The target is the bacterial chemotaxis protein CheW.

Target sequence: MANENVEIQLVVFRLGDEEYGVPITQVQEIIHFSKPTRVPKSPPFIEGVINLRGRVIPVIDLKKRFEVEAAQYTEEARIVVVEIHGHTVGLIVSEVSEVLRLPQACIEPPPAVIAGITANYLQGVGKLEDRLLILLDLNKILTAEEENQLVQSGEAV

Starting nanobody (VHH), numbered sequentially along the chain: EVQLLESGGGEVQPGGSLRLSCAASGFLFKLFAMSWYRQAPGKQREWVSTIGAQFDTEYAESVKGRFTISRDNAKNTLYLQMSSLRAEDTAVYYCAKLSFDGGPGDEENVSWGQGTLVTVKP

All structures here are computed, as is every judgement that a change strengthens, weakens or preserves binding; nothing is measured.

Compared with the starting sequence, the binder carrying p.Ala33Val shows a large loss of predicted affinity. Ala33, in CDR1, only grazes target Glu29 and Arg53, and with valine the complex cannot be modelled reliably. A branched side chain may need more room than this spot offers.

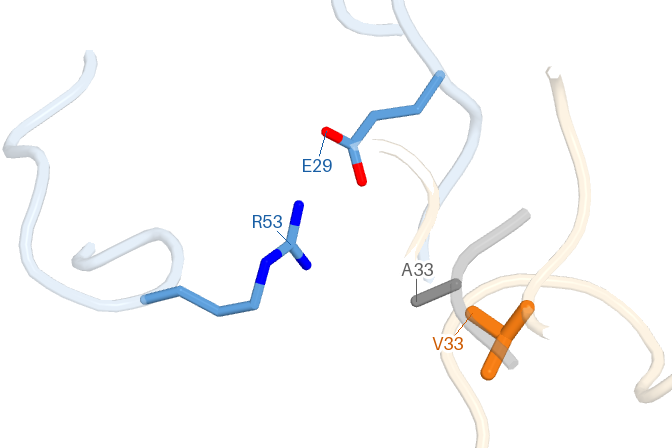
Binder p.Ala33Val beside target Glu29 and Arg53, with the old side chain gray, the new one orange and target residues blue. Throughout, dashed lines are the polar contacts of just the one model drawn; the text follows the consensus of the predictions, so the two can differ.

In simulations of the complex, the p.Gly52Leu variant is predicted to bind far less favorably than the parent sequence. Gly52 of CDR2 lies at the edge of contact with the same target pair, Glu29 and Arg53, and the variant finds no convincing placement. The absence of a side chain probably lets the loop approach CheW closely.

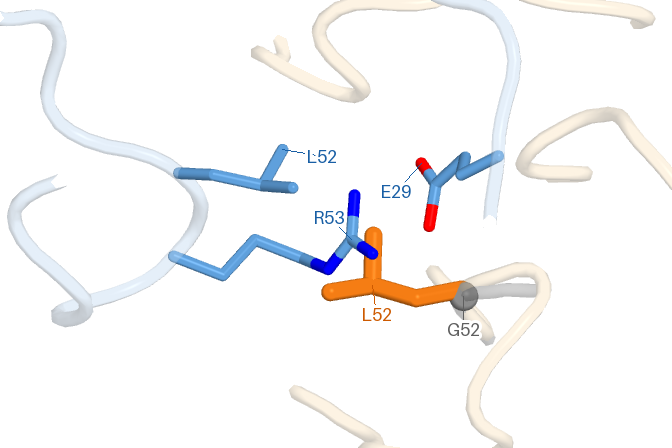
Binder p.Gly52Leu, overlaid on the parent pose, with target Glu29, Leu52 and Arg53.

The change p.Asp101Met appears highly detrimental to predicted binding. Asp101 of CDR3 hydrogen-bonds to target Ser34, whereas methionine leaves the binding mode uncertain. A long, nonpolar side chain may be a poor fit beside this polar partner.

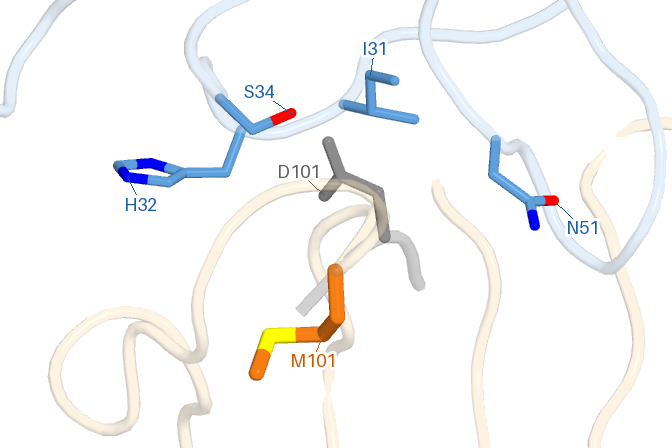
Binder p.Asp101Met with target Ile31, His32, Ser34 and Asn51.

With p.Ala33Leu, computed binding worsens sharply. Alanine's faint contacts with target Glu29 and Arg53 again give way to an unreliable model. Both valine and leucine fare badly, which suggests a size limit at binder position 33.

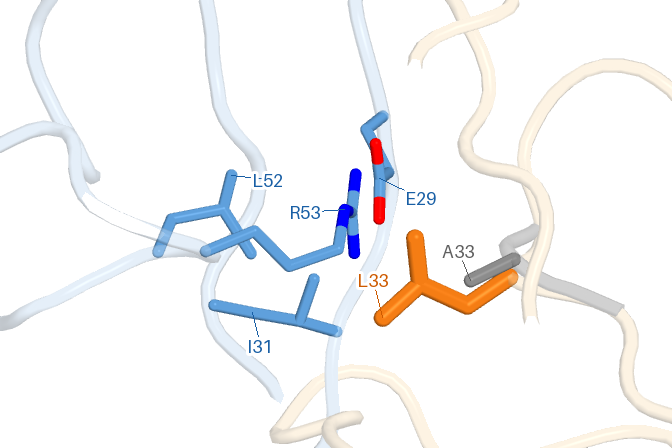
Binder p.Ala33Leu, overlaid on the parent pose, with target Glu29, Ile31, Leu52 and Arg53.

The modelled interaction of the p.Phe100Gly variant gains strength over the parent sequence. Phe100 in CDR3 rests against target Leu52, while glycine only brushes target Ile31 and His32. However, the neighboring binder residue Ser99 gains a backbone-to-backbone hydrogen bond with His32. Removing the ring may free the loop to make this bond, outweighing the lost hydrophobic contact. This variant becomes the parent sequence.

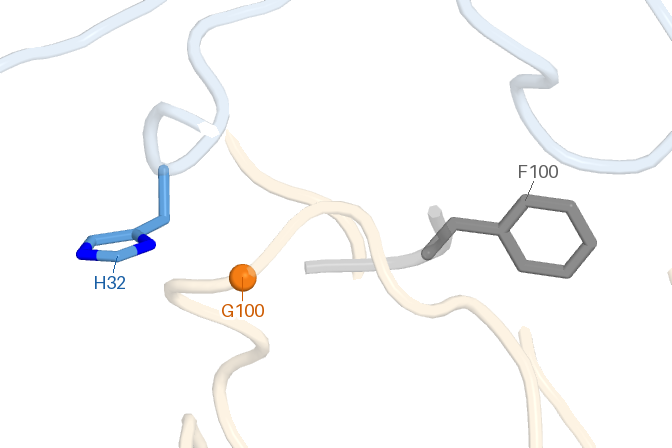
Binder p.Phe100Gly near target His32, with the earlier binder overlaid on the new pose.

Relative to the new parent sequence, the binder carrying p.Asp56Ser shows a steep drop in predicted affinity. Asp56 of CDR2 forms a salt bridge with target Arg53, although it also sits near the like-charged target Glu29. Serine yields no dependable complex, so the attraction to Arg53 seems to matter more than relief from that repulsion.

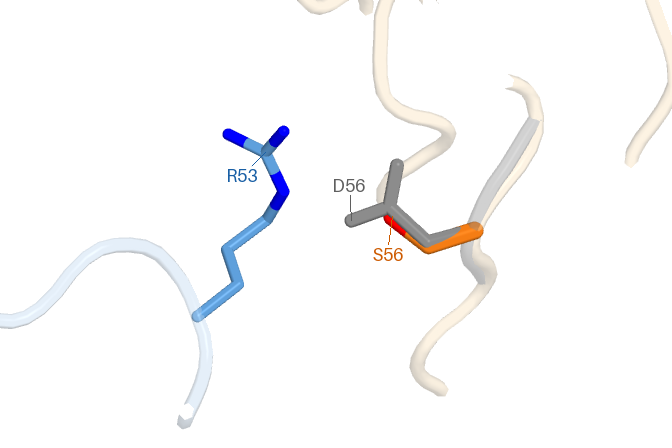
Binder p.Asp56Ser, overlaid on the parent pose, with target Arg53.

In simulations, the p.Gln54Leu variant is predicted to bind less favorably than the parent sequence. Gln54 in CDR2 lies against target Gln28 and hydrogen-bonds to its backbone. Leucine keeps the contact but has no side-chain group to make the bond, and the binder shifts on the target. The glutamine amide probably helps hold CDR2 in place.

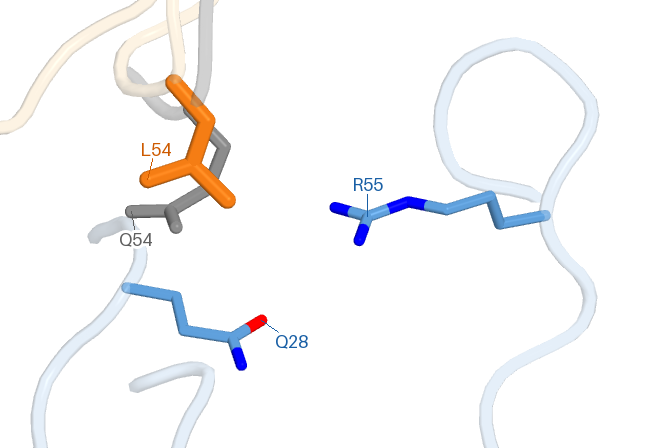
Binder p.Gln54Leu with target Gln28 and Arg55.

The change p.Leu31His appears severely detrimental to modelled binding. Leu31 of CDR1 nestles among target Ile24, Val27 and Ile30, and its backbone hydrogen-bonds to that of Ile30. With histidine, no trustworthy arrangement emerges. Its flat, polar ring is likely a poor match for this aliphatic patch.

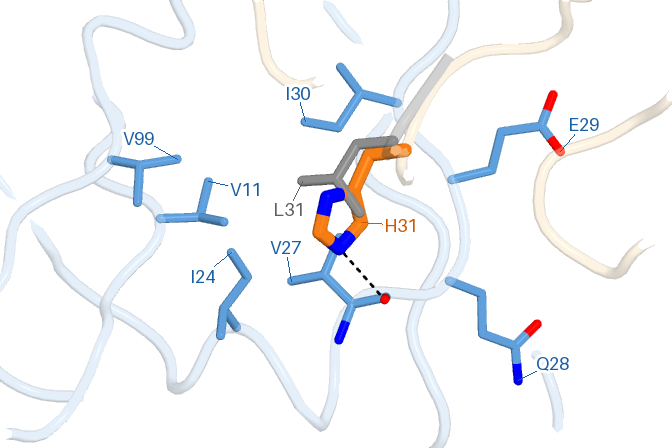
Binder p.Leu31His with the surrounding target residues, including Ile24, Val27, Ile30 and Val99.

With p.Lys30Ser, predicted binding holds about level. Lys30 in CDR1 leans on target Ile24, while serine makes no lasting contact with CheW. The lysine contact therefore seems to contribute little. The parent sequence keeps Lys30.

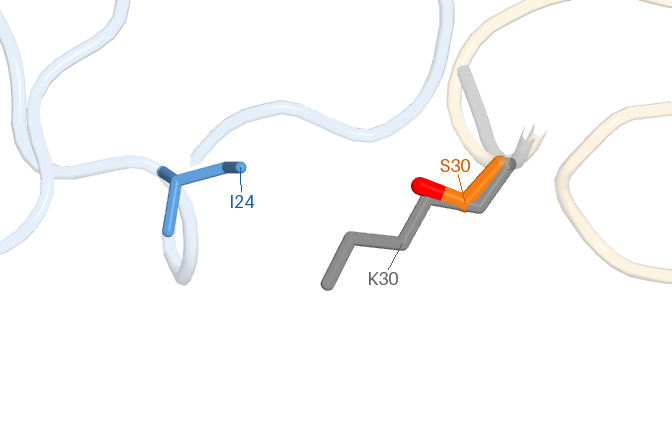
Binder p.Lys30Ser with target Ile24.

The computed interaction of the p.Phe32Tyr variant is stronger than that of the parent sequence. At this CDR1 position, both rings lie against target Ile30. Tyrosine adds a hydroxyl, but no new partner is evident, so the contacts do not explain the gain. The change is carried forward alongside p.Phe100Gly.

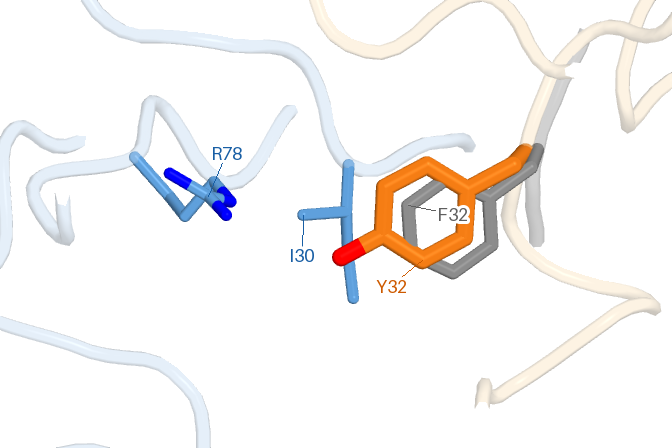
Binder p.Phe32Tyr with target Ile30 and Arg78.

Compared with this updated parent sequence, the binder carrying p.Leu31Glu shows a large loss of expected affinity. Leu31 here contacts target Val27 and Ile30 and retains its backbone bond to Ile30, whereas the glutamate variant cannot be placed with any certainty. Burying a charge is costly, and together with the histidine result this points to a need for a nonpolar side chain.

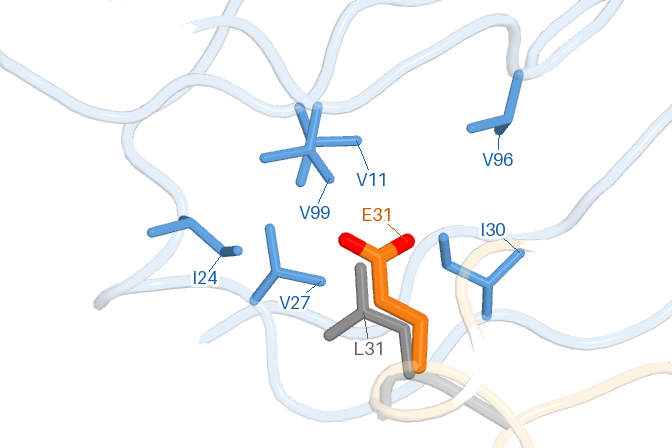
Binder p.Leu31Glu, overlaid on the parent pose, with target residues including Ile24, Val27 and Ile30.

In the simulated complex, the p.Asp101Ser variant is expected to bind about as favorably as the parent sequence. In this background, binder Asp101 no longer bonds to target Ser34 and only skims target Asn51. Serine has no consistent partner, but there is apparently little to lose. The change is not kept.

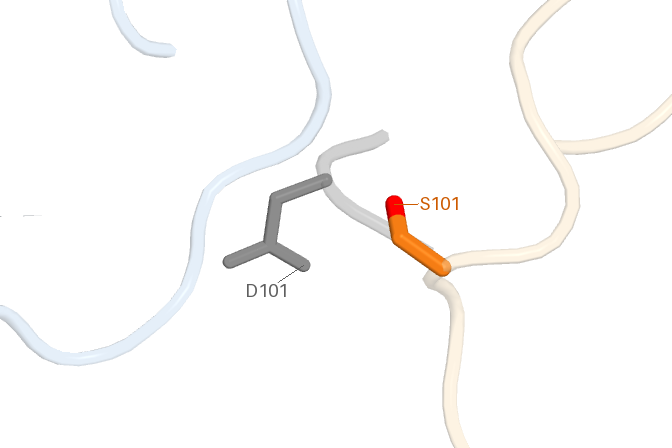
Binder p.Asp101Ser, with the earlier binder overlaid on the new pose and no target residue near enough to draw.

Applied to the parent sequence that now contains Tyr32, p.Gln54Leu appears strongly detrimental to predicted binding. Leucine again touches target Gln28 but gives up the hydrogen bond to its backbone. A loss in both backgrounds supports the idea that this position needs a hydrogen-bonding group, and that similar bulk is not enough.

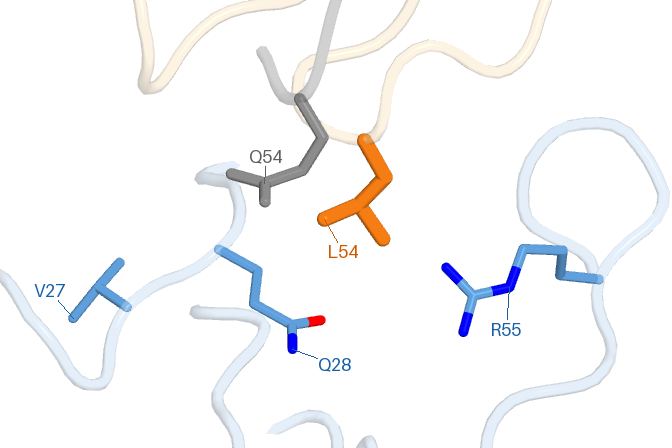
Binder p.Gln54Leu with target Val27, Gln28 and Arg55.

With p.Asp101Thr, computed binding is essentially unchanged, and the parent sequence stays as it is. Aspartate's marginal contact with target Asn51 gives way to equally light contacts with target Ile31, Asn51, Leu52 and Arg53. Small polar residues seem interchangeable here. The methionine variant still carries Phe100, so its poor result could reflect either the side chain or the different loop context.

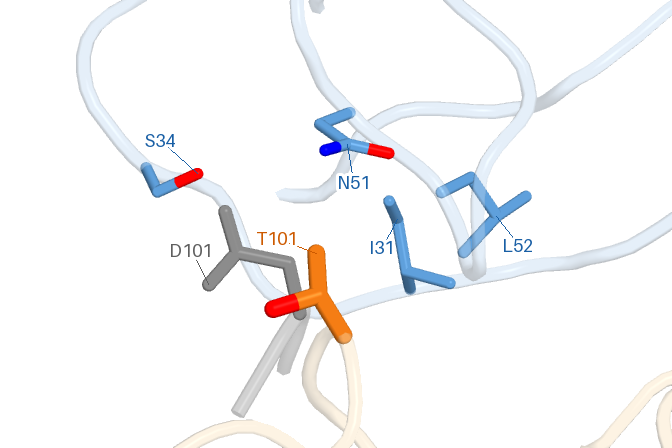
Binder p.Asp101Thr with target Ile31, Ser34, Asn51 and Leu52.

The modelled interaction of the p.Leu28Ala variant gains strength over the parent sequence. Leu28 of CDR1 presses against target Glu98 and Val99, while alanine keeps only the Val99 contact. A methyl group may be enough to meet the valine without holding a larger nonpolar group against the charged glutamate. The change joins the parent sequence.

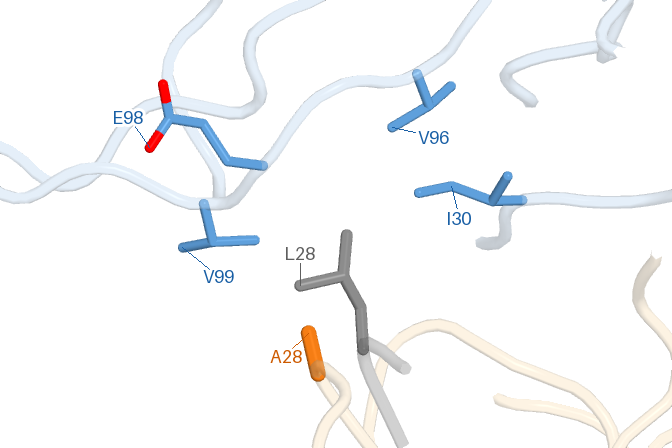
Binder p.Leu28Ala with target Ile30, Val96, Glu98 and Val99.

Against that parent sequence, the binder carrying p.Gly103Val shows no appreciable change in predicted affinity. Neither glycine nor valine at this CDR3 position stays in touch with CheW. Binder Ser99 picks up a packing contact with target His32, without evident benefit, and the change is not kept.

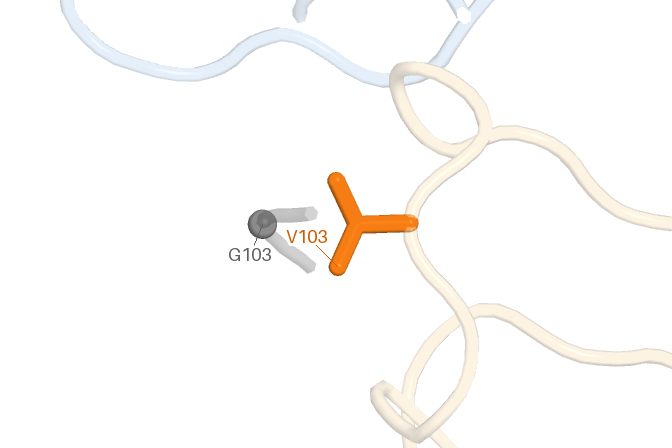
Binder p.Gly103Val, with the earlier binder overlaid on the new pose and no target residue within drawing range.

The best design in the series is p.Leu28Ala+p.Phe32Tyr+p.Phe100Gly. It is predicted to bind far better than the starting nanobody, and its interface is modelled with moderate confidence.

Final sequence: EVQLLESGGGEVQPGGSLRLSCAASGFAFKLYAMSWYRQAPGKQREWVSTIGAQFDTEYAESVKGRFTISRDNAKNTLYLQMSSLRAEDTAVYYCAKLSGDGGPGDEENVSWGQGTLVTVKP

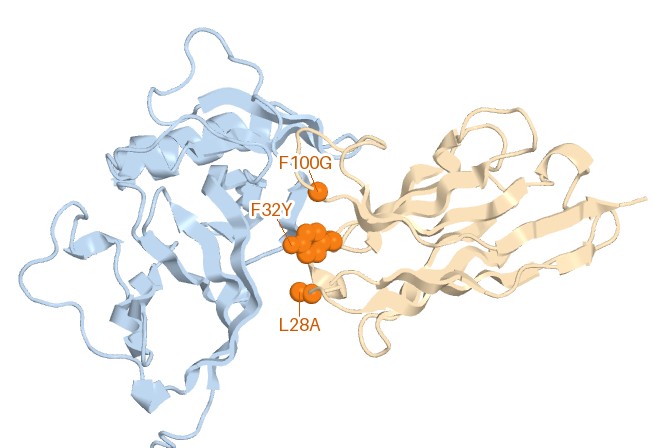
The whole final complex, with CheW pale blue, the binder pale orange and the side chains that differ from the start as orange spheres.

The predictions favor a binder that engages CheW residues Gln28 to Ile30 through CDR1 and CDR2, combining hydrogen bonds with close nonpolar packing. In CDR1, they favor an aliphatic Leu31 against target Ile24, Val27 and Ile30, with its backbone bonded to Ile30. Tyrosine is preferred to phenylalanine at binder position 32, also against Ile30, and alanine to leucine at position 28, against target Val99.

In CDR2, the models favor the amide of Gln54 for the backbone of target Gln28 and the negative charge of Asp56 for target Arg53. Binder Ala53 and Glu58 also contact target Glu29 and Arg53, respectively, and Asn109 of CDR3 contacts target His32, though no variant tests their importance. CDR3 does better with glycine than phenylalanine at position 100. With that glycine in place, position 101 accepts small polar residues, and binder positions 30 and 103 tolerate the replacements tried.

The predictions argue against added bulk at binder Ala33 and Gly52, polar or charged replacements for Leu31, and removal of the Gln54 hydrogen bond or the Asp56 salt bridge. They also disfavor methionine at position 101, at least next to Phe100.